# Side-chain swaps in a minibinder against a GFA family protein

The surface this binder covers on its target, a GFA family protein from Hyphomicrobiales, is a set of strands rich in aromatic side chains, bordered by loops and a helical stretch. The 63-residue minibinder meets it mainly through its third helix, with help from its second helix and its loops.

Target sequence: MDTAQNSVQTFAIERTGGCLCGKIRYRVTGDPRVHYCHCDMCRRATGSAFAVLAWLRSAGVSWQSEEPTYRRSSPLAQRGFCRACGTPLTLAYDAAIDEIALHVGTFDNPAELEPQYNHGSAQRLSWVSCGLDLPHRNTEERW

Starting binder sequence: LKFDIDGYEPEVSAILYSIYNEVIENELDDEEIVELHKEAAQENRDDPDTLEVLDELYYAIMN

All structures and outcomes here come from computational prediction, and none is measured. Each mutant makes one swap in the running best, which at first is the starting binder.

## The early loop and the third helix

Is the binder predicted to be worse after E9S than the running best is?

Result: No, it is predicted to bind about the same. Binder E9, in a loop, forms a salt bridge with target R137. Serine gives up the charge pairing but still touches the arginine, which seems sufficient in this setting. The swap is not kept.

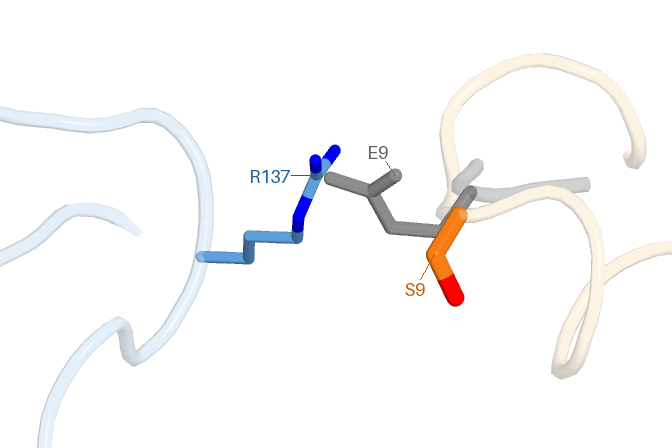
E9S beside target R137, with the old side chain gray, the new one orange and target residues blue. These views use one predicted model apiece and draw its polar contacts as dashes; some don't hold up in repeat predictions, and the text doesn't count them.

Is modelled binding diminished in the E56L mutant?

Result: Yes, greatly. Binder E56, on the third helix, rests against target C39 and M41. With leucine, the binder has no reliable placement, so there are no new contacts to interpret. The site may need a polar side chain.

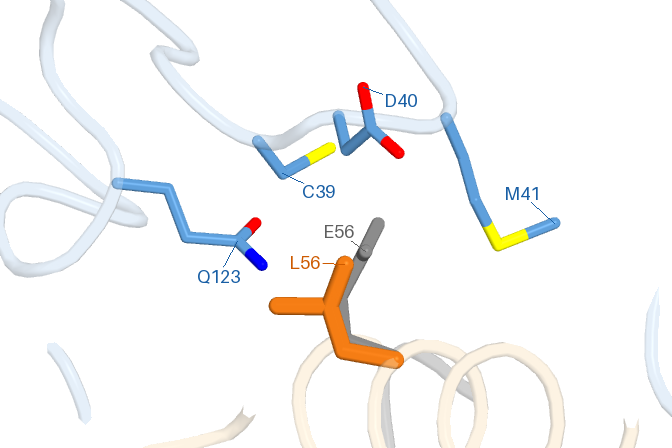
E56L with target C39, D40, M41 and Q123.

Should we worry that D55M might wreck binding?

Result: Yes, binding is predicted to worsen sharply. Binder D55, also on the third helix, hydrogen-bonds to target S74 and nestles among target M41, L76 and Y93. Methionine leaves the binding arrangement uncertain, perhaps because it is too long for the space.

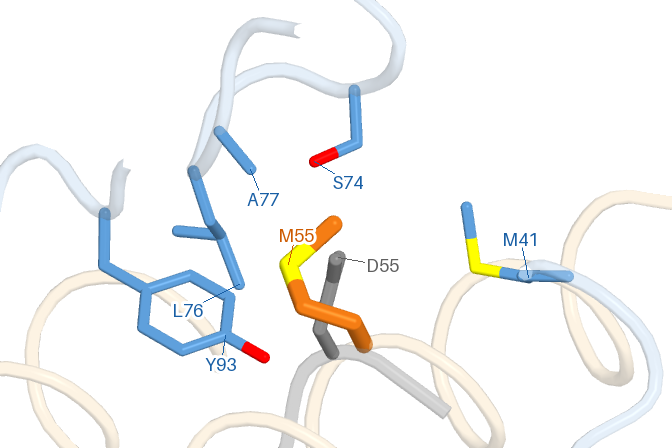
D55M among target M41, S74, L76, A77 and Y93.

## Around target L76

Suppose someone swaps in H37L. Would that be an upgrade?

Result: No, it is a large predicted downgrade. On the binder's second helix, histidine and leucine both lie against target L76, and binder Y8 even gains a hydrogen bond to target Q123. These contacts do not explain the drop.

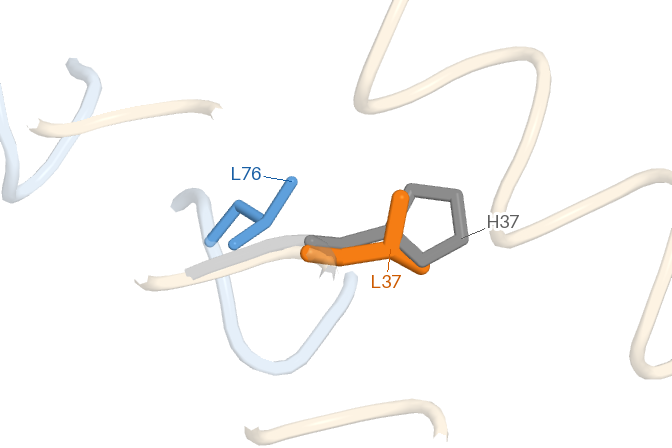
H37L next to target L76.

Does D55P make a worse binder than the running best?

Result: No, predicted binding is about the same, and D55 stays. Proline keeps contact with target L76 and Y93 but loses target M41 and S74. Among other shifts, binder Y8 and R45 gain hydrogen bonds, while binder D49 loses one and E9 loses its salt bridge. The compact ring may fit well enough for these changes to balance.

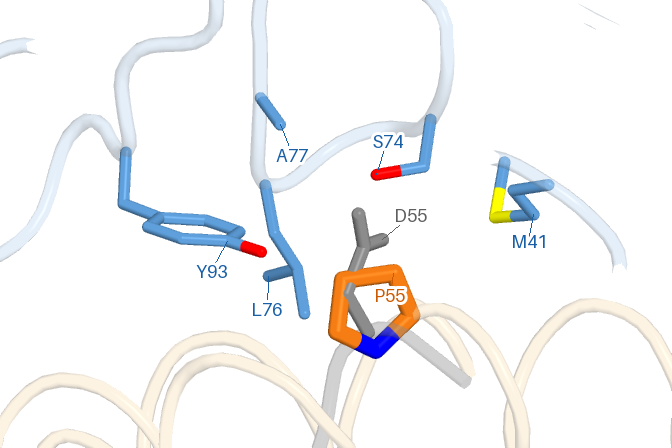
D55P among target M41, S74, L76, A77 and Y93.

Is binding expected to diminish in the L54Y mutant?

Result: Yes, by a lot. Either side chain at this third-helix position only grazes target L76, yet with tyrosine, binder E9 loses its contact and salt bridge with target R137. The bulky ring may disturb how the binder's helices sit together.

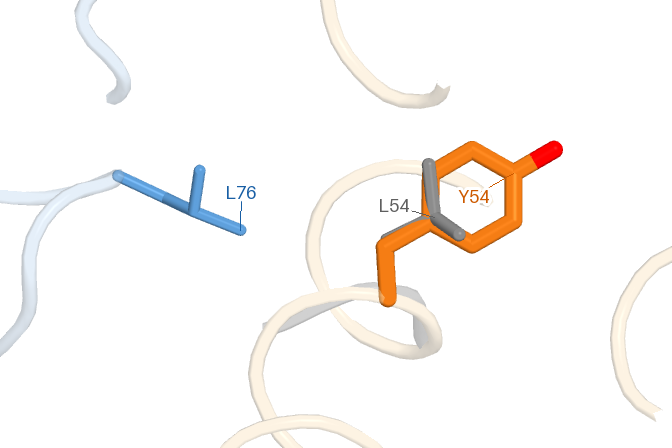
L54Y next to target L76.

## Around target M41

Is there reason to fear that Y59F might spoil binding?

Result: No, it seems to leave predicted binding alone. Binder Y59, late in the third helix, touches target M41 and hydrogen-bonds to target R44. Phenylalanine lacks the hydroxyl but leans on both residues, suggesting that the bond is dispensable. The running best is unchanged.

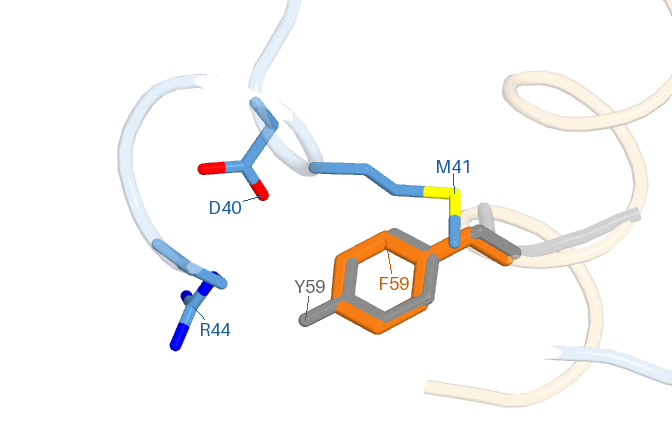
Y59F with target D40, M41 and R44.

Would swapping in D55V be an upgrade?

Result: No, the prediction is a steep downgrade. No dependable bound arrangement emerges. Valine cannot make aspartate's hydrogen bond to target S74, but neither can the tolerated proline, so its branched shape may be the larger problem.

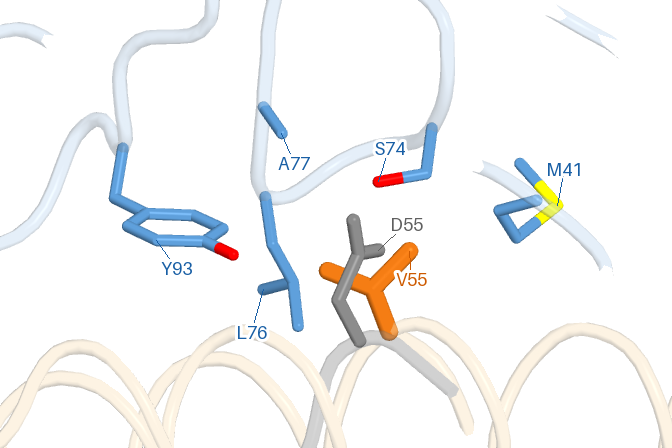
D55V among target M41, S74, L76, A77 and Y93.

Is the binder worse after Y59K than the running best is?

Result: No, it is predicted to bind better. Lysine keeps contact with target M41 and trades the hydrogen bond to target R44 for a salt bridge with target D40. That pairing plausibly outweighs repulsion from the nearby arginine, though contacts also shift elsewhere, including a new backbone hydrogen bond between binder D49 and target H119. Y59K is carried forward.

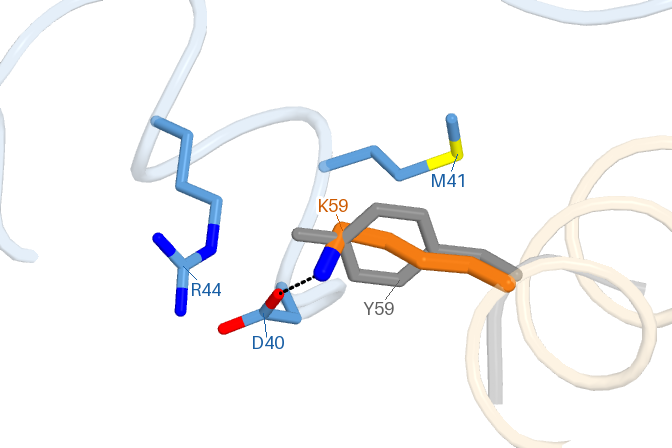
Y59K with target D40, M41 and R44.

## Along the second and third helices

Is computed binding diminished in the L54I mutant?

Result: No, it is enhanced. Isoleucine, like leucine, only brushes target L76, but binder K38 and A41 now settle against that residue. The benefit may be indirect, through the seating of the second helix. L54I joins Y59K in the running best.

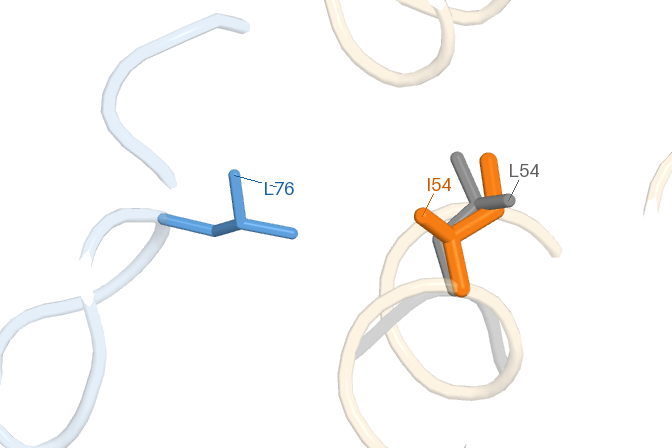
L54I next to target L76.

Should we worry about K59Y, which restores the tyrosine?

Result: Yes, binding is predicted to worsen. Tyrosine regains its hydrogen bond to target R44 and forfeits the salt bridge with target D40. New contacts by binder E52 and Y58 apparently do not compensate, so lysine stays.

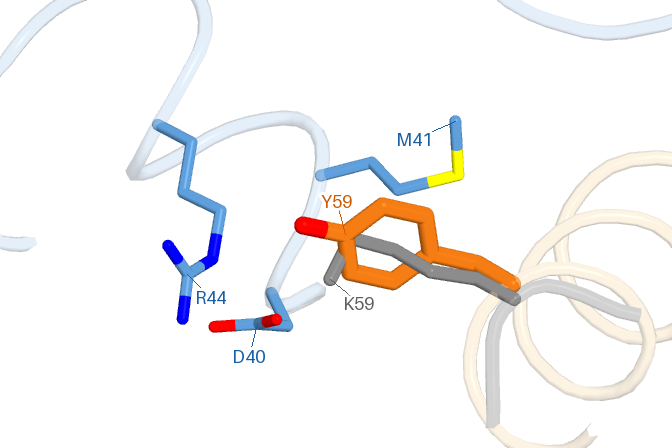
K59Y with target D40, M41 and R44.

Suppose Q42Y is swapped in. Is that an upgrade?

Result: No, it is predicted to be more of a wash. In the running best, binder Q42 on the second helix hardly reaches target A95. The larger tyrosine makes no more of that contact and is not kept.

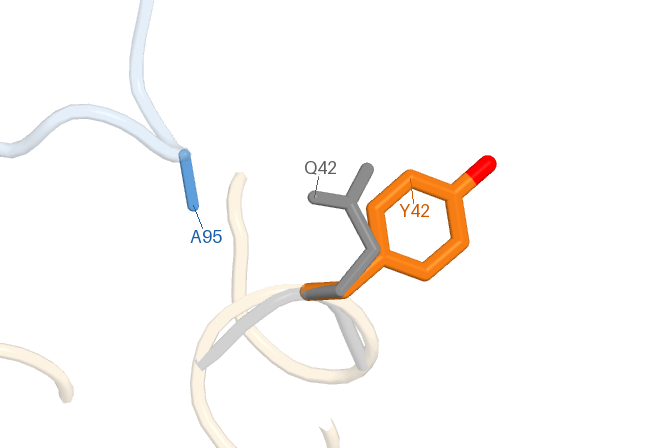
Q42Y next to target A95.

## The binder's early loop

With Y59K and L54I in place, does E9S make a worse binder than the running best?

Result: Yes, it is predicted to bind far worse. Here binder E9 lies against target R137 without a salt bridge. Serine loses that contact and only skims target N138 and T139. The same swap was neutral when it kept hold of the arginine, so that contact may matter more than the charge.

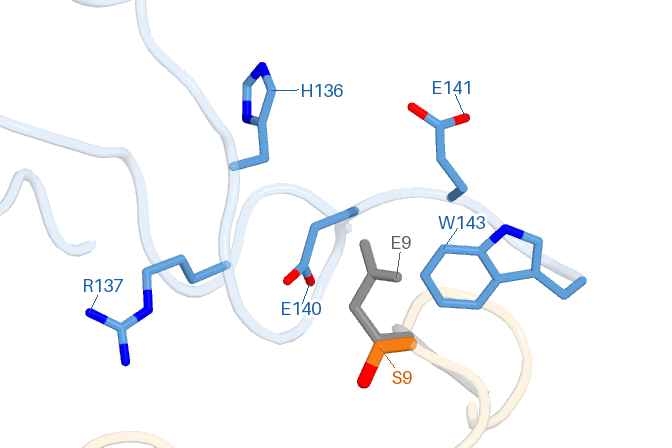
E9S with target H136, R137, E140, E141 and W143.

Is predicted binding diminished in the G7L mutant?

Result: Yes, it is diminished. Leucine presses on target A122, which glycine scarcely reaches, but neighboring binder Y8 loses its hydrogen bond to target Q123. Glycine may allow a loop shape that positions the tyrosine.

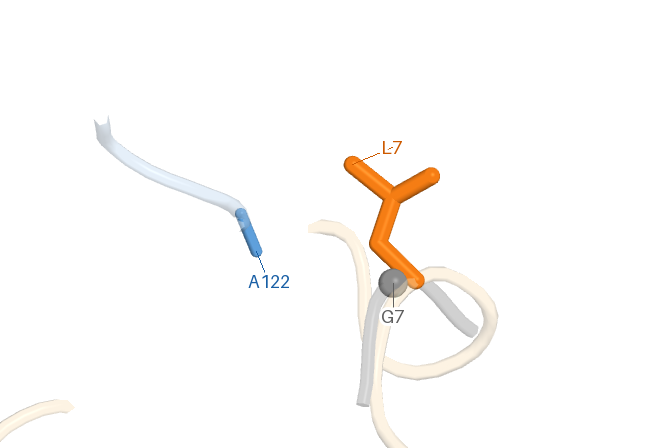
G7L next to target A122.

## The third helix over the target's strands

Should we be concerned that D55L might ruin binding?

Result: Yes, binding is expected to worsen greatly. Aspartate's contacts with target M41, S74, L76 and Y93 give way to a complex too uncertain to read. As with methionine and valine, hydrophobic neighbors do not guarantee that a hydrophobic side chain fits.

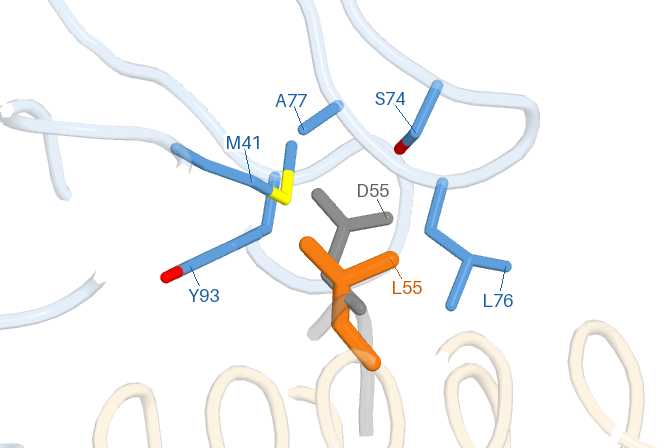
D55L among target M41, S74, L76, A77 and Y93.

Suppose someone swaps in E52M. Would that be an upgrade?

Result: Yes, a predicted upgrade. Binder E52 hydrogen-bonds to target H35 and touches target Y93 and H119. Methionine lies against all three and also reaches target W55 and L91, while binder D55 gains a hydrogen bond to target Y93. A flexible, nonpolar chain probably suits this aromatic patch better than a charge does. E52M is kept.

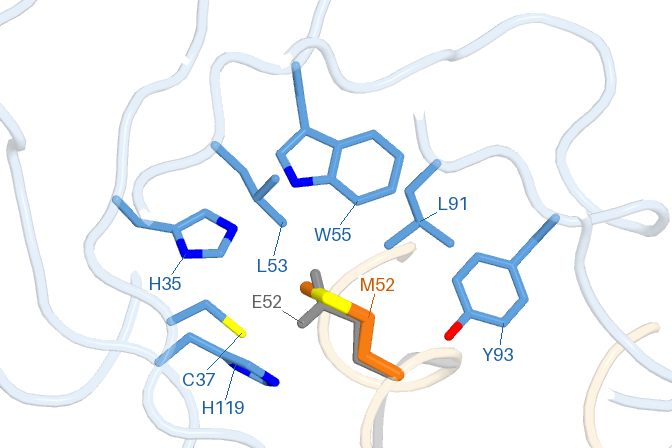
E52M among target H35, C37, L53, W55, L91, Y93 and H119.

## The whole interface

The best design overall combines E52M, L54I and Y59K. It is predicted to bind far better than the starting binder, and its interface is modelled with confidence.

Final binder sequence: LKFDIDGYEPEVSAILYSIYNEVIENELDDEEIVELHKEAAQENRDDPDTLMVIDELYKAIMN

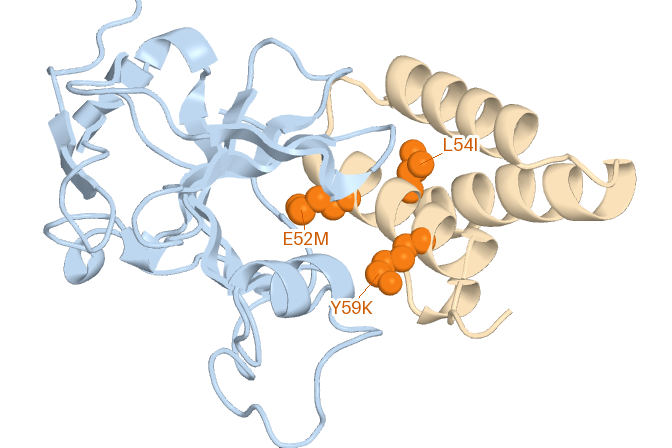
The final complex, with the target pale blue, the binder pale orange and the side chains that differ from the start as orange spheres.

The predictions favor an interface carried by the binder's third helix: methionine at 52 against the target's aromatic strands, aspartate at 55 bonding to target S74 and Y93, glutamate at 56 bonding to the backbone of target D40 and M41, and lysine at 59 pairing with target D40. Binder D49 adds a salt bridge to target R33, though no mutant tests it. In supporting roles, they favor isoleucine at binder position 54, histidine at 37, glycine at 7 and a side chain at 9 that stays against target R137.

The swaps they disfavor mostly add hydrophobic character or bulk: leucine at binder positions 7, 37 or 56, tyrosine at 54, and methionine, valine or leucine at 55. Of the positions tried, only 52 shows a predicted gain from trading a charged side chain for a nonpolar one.